# Variants of a helical minibinder against an alphaproteobacterial metal-binding protein

## The starting design

The starting design was a 67-residue minibinder whose three helices lay mainly against one helix of its target, a metal-binding protein from Alphaproteobacteria. All complexes were modelled, and the binding outcomes were predicted from them rather than measured.

Target sequence: MTMNICICMTCAPAASVTVSKLRLMAAISAAGLTDIVSVSTTACLGACQTPSSVALQGQGRASYLFSGICFDTDIDDLIATCCTYLKAPSGWIEDARPCGRLRSCLRARIPALPEQEG

Starting binder: SDFEDALKGVDFSNPKQKEIFDRVAEEQMERIKKHGDKKLNASERADKSMKEFAELVQEQLKKEMGS

Modelled complex:
């Protein structure tokens, strides 16, 4: 896996998180990204007042935290954001125009760890 | 919406219904992982997969709850 999408499991009822994960996994598969993008859930990401929270992460890549994601209506923008993230050197997105509504959902952007610091 | 369809008629306070929902969800997740689908028509195929999930939940509830 080149990247992981992490869904906050504490911002919504467990069944809703399960449906959101399934919707996202189906969209990833339909986009041909099943071998590249994984989906996981995690405890609170610190943005619970504006649910739902999603993080993008990957080995050697920057990390992004988004909040206010609606998995029913934002799925295409989320997939486009994944593609942009995958194309960006070290995951650092400089042109966010393809990201659609996720541009306004961004809460945090954390640079990748330096490679030479073991 | 896909969320409403998938949750429709499921009583999550009933442990048997919750177990059925969770099991069908896990099975669908595994099916999605095994089917490396074509790269075209992504949103239509995603919608179809979620409709399949909703139908499978209703079918399994009917079989196991006797209704």
């Amino acid at each position: 896996m080149t990247m992981n999408i992490c869904i906050c499991m504490t911002c919504a009822p467990a069944a809703s998180v399960t449906v959101s994960k399934l919707r996202l996994m189906a969209a990833i598969s339909a986009a041909g990204l099943t071998d590249i993008v994984s989906v996981s859930t995690t405890a609170c990401l610190g943005a619970c007042q504006t649910p739902s929270s999603v993080a993008l992460q990957g080995q050697g890549r920057a990390s992004y935290l988004f909040s206010g994601i609606c998995f029913d209506t934002d799925i295409d923008d989320l997939i486009a954001t994944c593609c942009t993230y995958l194309k960006a050197p070290s995951g650092w997105i400089e042109d966010a125009r393809p990201c659609g509504r996720l541009r306004s959902c961004l809460r945090a952007r954390i640079p990748a760890l330096p490679e030479q610091e073991g | 919406s896909d969320f409403e369809d998938a949750l429709k008629g499921v009583d999550f306070s009933n442990p048997k219904q919750k177990e059925i929902f969770d099991r069908v969800a896990e099975e669908q997740m595994e099916r999605i992982k095994k089917h490396g689908d074509k790269k075209l028509n992504a949103s239509e195929r995603a919608d179809k997969s979620m409709k399949e999930f909703a139908e499978l939940v209703q079918e399994q509830l009917k079989k196991e709850m006797g209704s």

Binder Phe3, Ala6, Leu7, Phe12 and Phe21 covered the start of that helix, around target Ala15 and Val19. Binder Gln28, Met29, Met50 and Phe53 surrounded target Leu22, while binder Asp2 and Asp47 formed salt bridges with target Arg23. This design served as the first lead. Each variant was built on the current lead, and mutations always refer to binder positions.

## p.Asp2Val/p.His35Gln/p.Ala42Thr

Asp2 paired with target Arg23 but lay near the like-charged target Asp72. His35 made a backbone hydrogen bond with target Ser29, and Ala42 rested against target Ala30 and Ala31. Introducing valine, glutamine and threonine, respectively, was predicted to leave binding intact, and the lead stayed unchanged. The new residues only grazed the target, while binder Met50 gained contact with target Val19. Losing a repulsion may have offset losing the salt bridge.

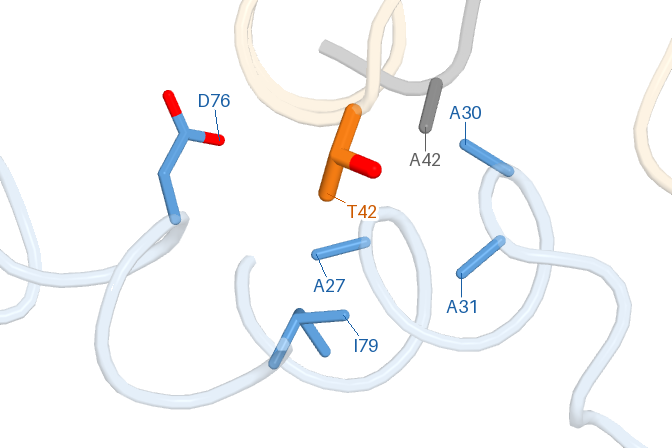
The p.Ala42Thr site, with the old side chain gray, the new one orange, and target Ala27, Ala30, Ala31, Asp76 and Ile79 blue. The close-ups each come from a single predicted structure, whose polar contacts are dashed; some don't hold up in repeat predictions, and the text doesn't count them.

## p.Met29Arg

Met29, in helix 2, lay across target Lys21, Leu22 and Met25. The binder bearing arginine here was expected to stick about as well as the current lead and was not kept. Arg29 retained only target Met25, which binder Lys33 released. A new backbone hydrogen bond between binder Ile32 and target Ser29 may have compensated.

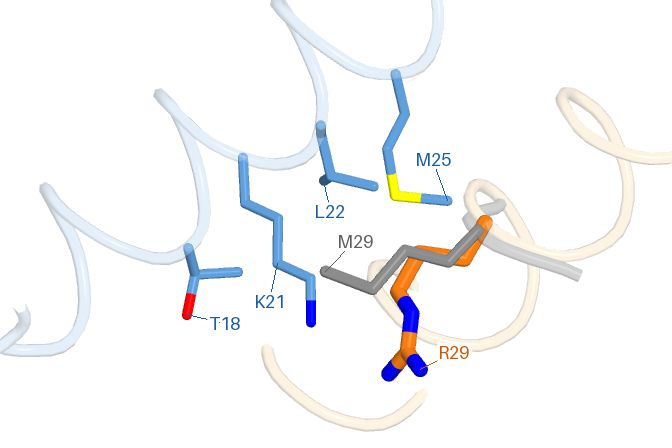
Mutation p.Met29Arg beside target Thr18, Lys21, Leu22 and Met25.

## p.Phe53Val

Phe53, in helix 3, pressed against target Leu22. The predicted outcome for valine, relative to the current lead, was a loss. The variant could not be placed reliably on the target and was dropped. Valine was probably too short to fill the ring's space beside the leucine.

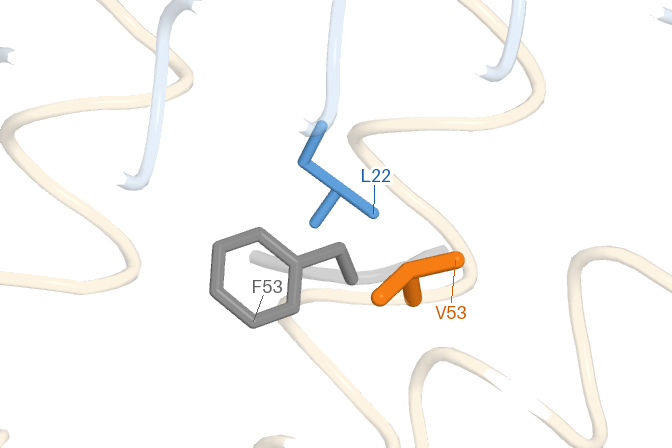
Mutation p.Phe53Val beside target Leu22.

## p.Asp37Glu

Asp37, in the loop between helices 2 and 3, had no consistent target contact. Introducing glutamate was predicted to lower binding, so aspartate stayed. No dependable pose emerged, and the contacts did not explain the loss. The shorter acid may have helped shape the loop.

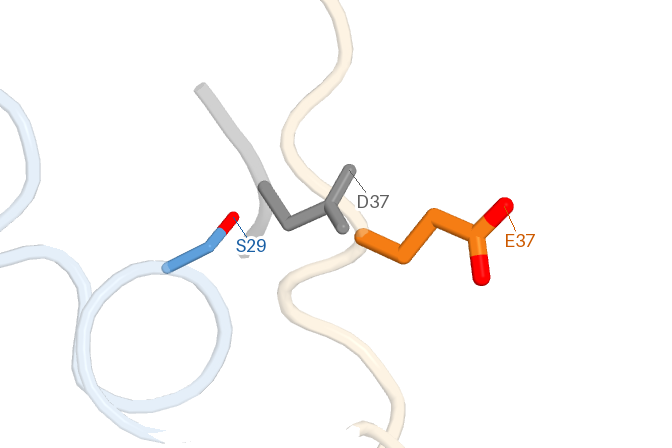
Mutation p.Asp37Glu with target Ser29.

## p.His35Val

His35, in the same loop, shared a backbone hydrogen bond with target Ser29. The binder bearing valine was predicted to stick better than the current lead and replaced it. Val35 only brushed that serine, but backbone hydrogen bonds appeared between binder Ile32 and target Ser29 and between binder Ser43 and target Asp76. Binder Ala42 also met target Ala27. The benefit seemed indirect, perhaps from better seating of the flanking helices.

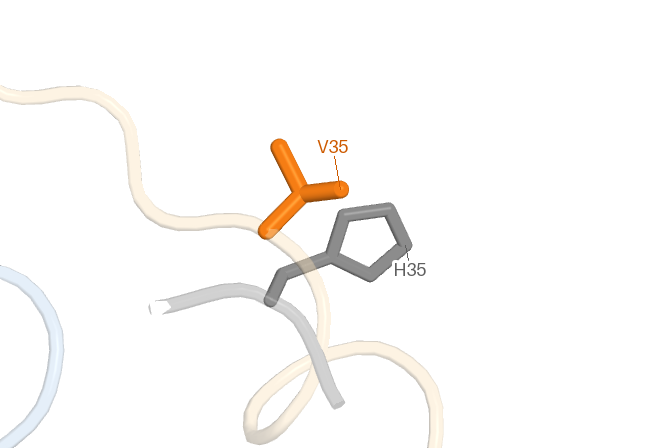
Close-up of p.His35Val.

## p.Phe21Lys/p.Met29Leu/p.Arg45Val

Phe21 covered target Ala15 and Thr18, Met29 spanned target Lys21, Leu22 and Met25, and Arg45 lay on target Ala26 and Ala30. The computed outcome for lysine, leucine and valine at these positions was a large loss against the current lead. The variant had no trustworthy pose and was discarded. A charge in place of the hydrophobic ring was a plausible cause, though this variant could not separate the mutations.

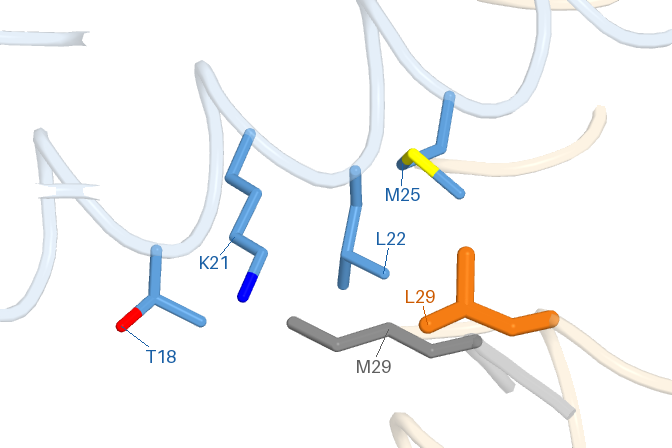
Mutation p.Met29Leu beside target Thr18, Lys21, Leu22 and Met25.

## p.Lys38Leu

Loop residue Lys38 lightly touched target Ser29, Ala30 and Gly32. Introducing leucine lowered predicted binding, and lysine was retained. The modelled placement was uncertain, and such faint original contacts explained little. A hydrophobic side chain may have suited this polar loop poorly.

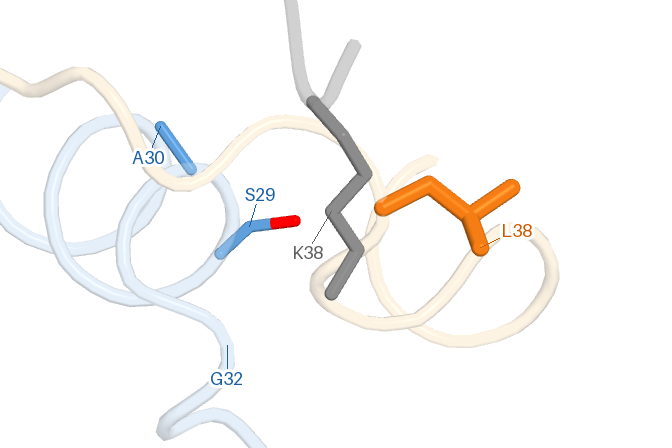
Mutation p.Lys38Leu overlaid on the earlier design's pose, with target Ser29, Ala30 and Gly32.

## p.Phe21Thr

Phe21, the helix 2 ring against target Ala15 and Thr18, was now changed alone. The binder bearing threonine was expected to stick far worse than the current lead and was rejected. It found no well-defined pose. Together with the lysine-containing variant, this suggested a need for a large hydrophobic side chain here.

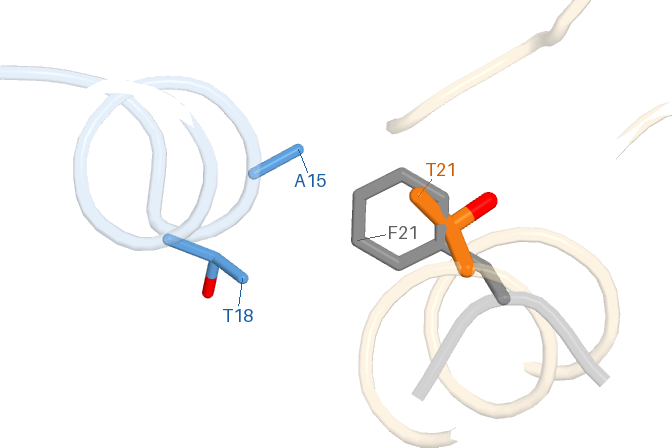
Mutation p.Phe21Thr beside target Ala15 and Thr18.

## p.Ala42Pro

Ala42, at the start of helix 3, sat against target Ala27. The predicted outcome for proline was a gain over the current lead, and it was carried forward with Val35. Pro42 kept that contact and also reached target Ile79. Proline is often comfortable at the beginning of a helix, and its compact ring probably added nonpolar contact while stiffening the backbone.

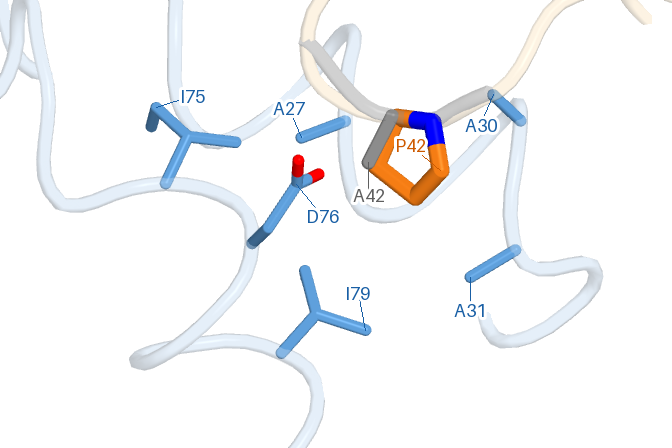
Mutation p.Ala42Pro among target Ala27, Ala30, Ala31, Ile75, Asp76 and Ile79.

## p.Ile32Val/p.Leu40Thr/p.Ser49His

Ile32 rested on target Met25 and Ala26, while Leu40 skimmed target Ala30 and Ser49 skimmed target Ala26. Introducing valine, threonine and histidine left modelled binding about the same, and none was kept. Val32 contacted target Leu22, Met25 and Ala26 and held the backbone bond to target Ser29. Thr40 made no lasting contact. His49 settled onto target Ala26 as binder Arg45 left it, apparently an even trade.

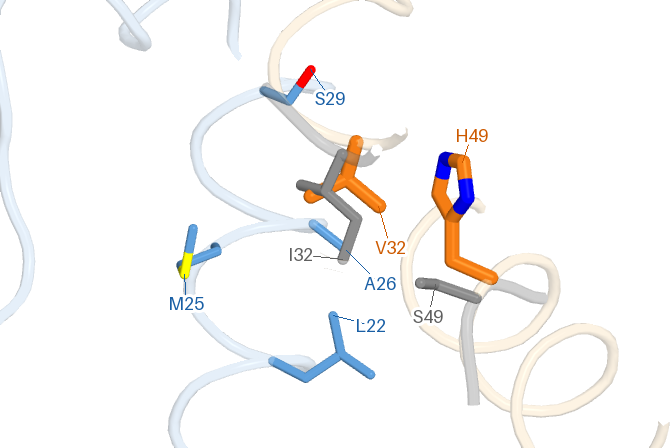
Mutations p.Ile32Val/p.Ser49His with target Leu22, Met25, Ala26 and Ser29.

## p.Asn41Leu

Asn41, just before helix 3, made marginal contact with target Ala30. The binder bearing leucine was predicted to stick about as well as the current lead, which stood. Leu41 was equally peripheral, so its hydrophobic surface probably found little to bury against.

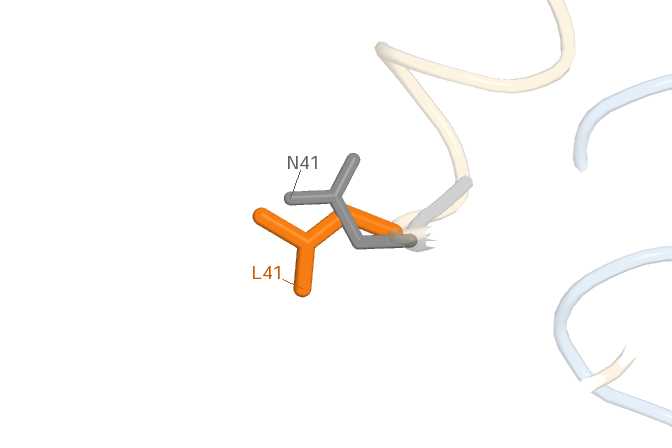
Close-up of p.Asn41Leu.

## p.Phe12Trp

Phe12, in the loop after helix 1, leaned on target Ala15. The computed outcome for tryptophan, compared with the current lead, was a wash, and phenylalanine stayed. Trp12 made the same contact, suggesting room for a larger ring but no reward for it.

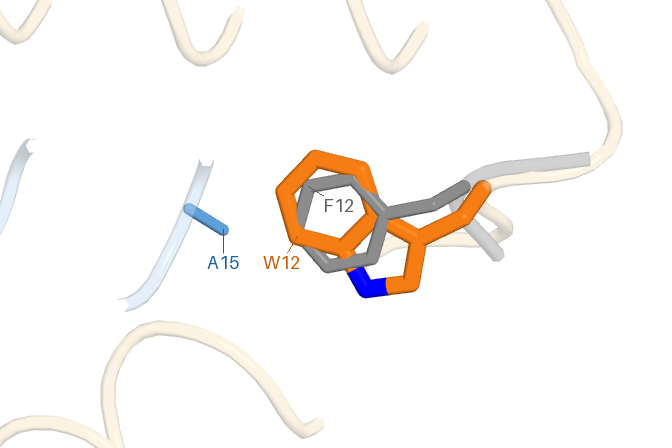
Mutation p.Phe12Trp beside target Ala15.

## p.Asp2Asn/p.Gly36Pro/p.Met50Thr

In the current lead, Asp2 only grazed target Arg23, Gly36 brushed target Ser29, and Met50 lay against target Val19, Leu22 and Arg23. Introducing asparagine, proline and threonine was predicted to raise binding greatly, and all three were carried forward.

Thr50 hydrogen-bonded to target Arg23, while Asn2 and Pro36 stayed at the fringe. Binder Phe3 gained contact with target Ser20, and binder Ser43 with target Ile75. The new bond, a stiffer loop and removal of a negative charge near target Asp72 could each have helped, but no mutation was tested alone.

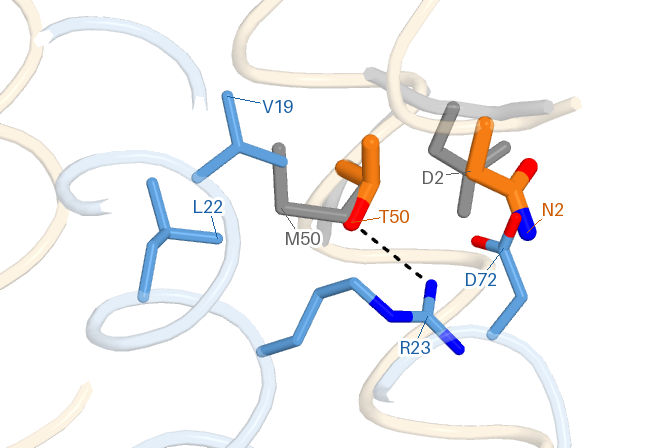
Mutations p.Asp2Asn/p.Met50Thr with target Val19, Leu22, Arg23 and Asp72.

## p.Pro42Trp

Pro42 nestled against target Ala27 and Ile79. The binder bearing tryptophan was expected to stick far worse than the current lead and was dropped. No reliable complex emerged. A site that had accommodated alanine, threonine and proline was probably too tight for an indole ring.

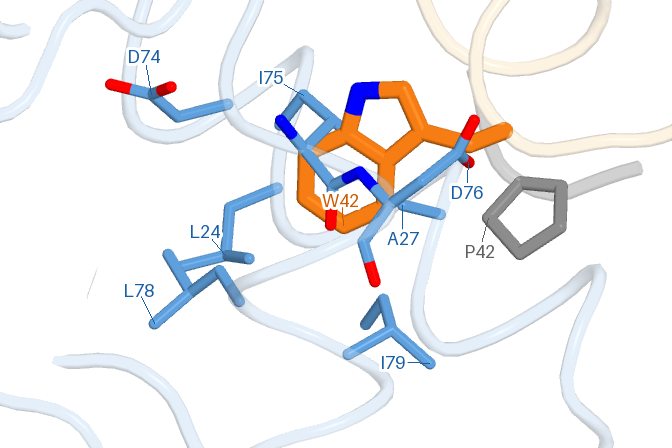
Mutation p.Pro42Trp overlaid on the earlier design's pose, with target residues including Leu24, Ala27, Ile75 and Ile79.

## p.Phe21Ile/p.Leu40Pro/p.Thr50Phe

Phe21 covered target Ala15 and Thr18, Leu40 skimmed target Ala30, and Thr50 hydrogen-bonded to target Arg23. The predicted outcome for isoleucine, proline and phenylalanine was a large loss, so the current lead held.

Ile21 had no stable target contact, Pro40 remained marginal, and Phe50 met target Val19 without the hydrogen bond. Binder Phe3 shifted from target Ser20 and Arg23 to target Ala15, which binder Leu7 lost. Helix 1 thus seemed displaced, although no single mutation could be blamed.

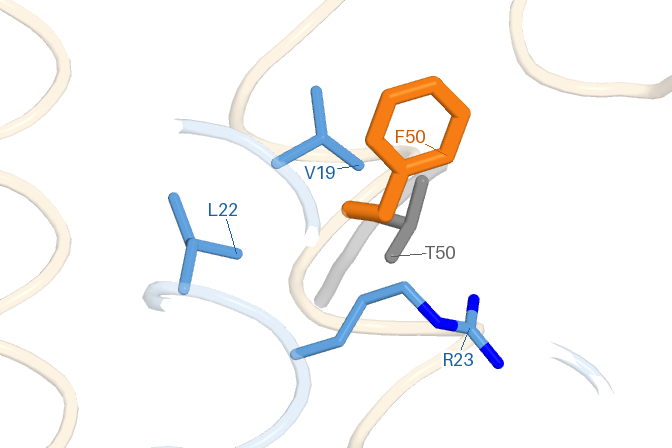
Mutation p.Thr50Phe beside target Val19, Leu22 and Arg23.

## p.Asn41Ser/p.Arg45Tyr/p.Ser49Thr

Asn41 lightly touched target Ala30 and Asp76, as Ser49 did target Leu22 and Ala26. Arg45 lay over target Ala26 and Ala30 and hydrogen-bonded to target Ser29. Introducing serine at 41, tyrosine at 45 and threonine at 49 left predicted binding intact, and the lead was unchanged. Ser41 stayed peripheral, and Tyr45 covered both alanines without the hydrogen bond. Closer contact between Thr49 and target Ala26 may have made up the difference.

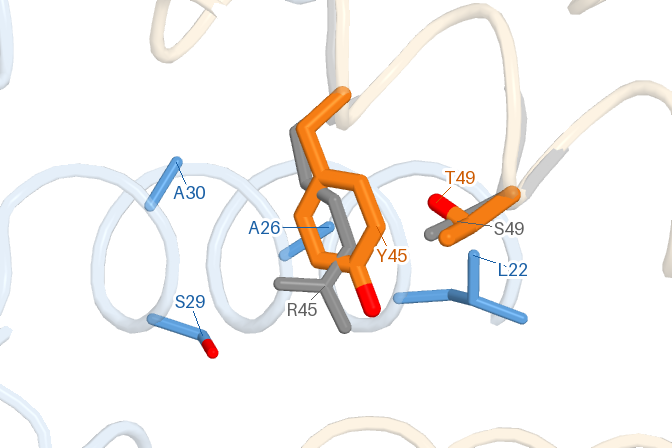
Mutations p.Arg45Tyr/p.Ser49Thr with target Leu22, Ala26, Ser29 and Ala30.

## The resulting design

The best design carried p.Asp2Asn/p.His35Val/p.Gly36Pro/p.Ala42Pro/p.Met50Thr and was predicted to bind far better than the start.

Final binder: SNFEDALKGVDFSNPKQKEIFDRVAEEQMERIKKVPDKKLNPSERADKSTKEFAELVQEQLKKEMGS

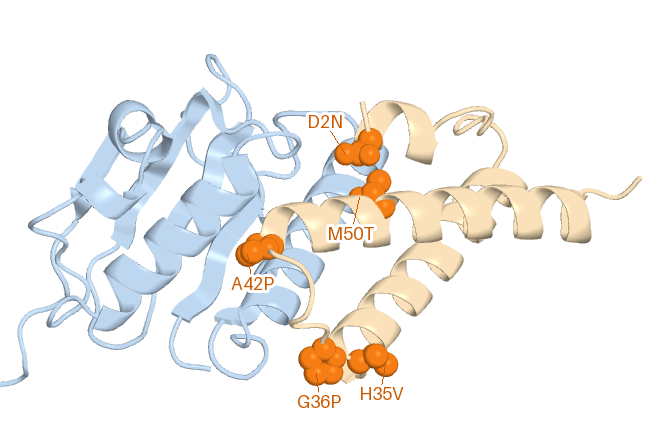
The final complex, with the target pale blue, the binder pale orange and side chains that differ from the start as orange spheres.

## What the predictions favored

The predictions favored hydrophobic cover along the target helix, especially binder Phe21 over target Ala15 and Thr18, and binder Phe53 against target Leu22. Binder Phe3, Met29 and Ile32 extended that surface. Target Arg23 had polar partners in binder Asp47 and Thr50, the latter favored in combination with neutral Asn2 and rigid Pro36.

At the other end of the binder, the models preferred valine at 35 and a compact proline at 42, next to the hydrogen bonds from Ser43 to target Asp76. Binder positions 12, 29, 32, 41, 45 and 49 tolerated some substitutions without predicted gain. The changes to avoid were removing the rings at 21 or 53, placing a bulky residue at 42, and swapping loop residues Asp37 for glutamate or Lys38 for leucine, however little those two touched the target.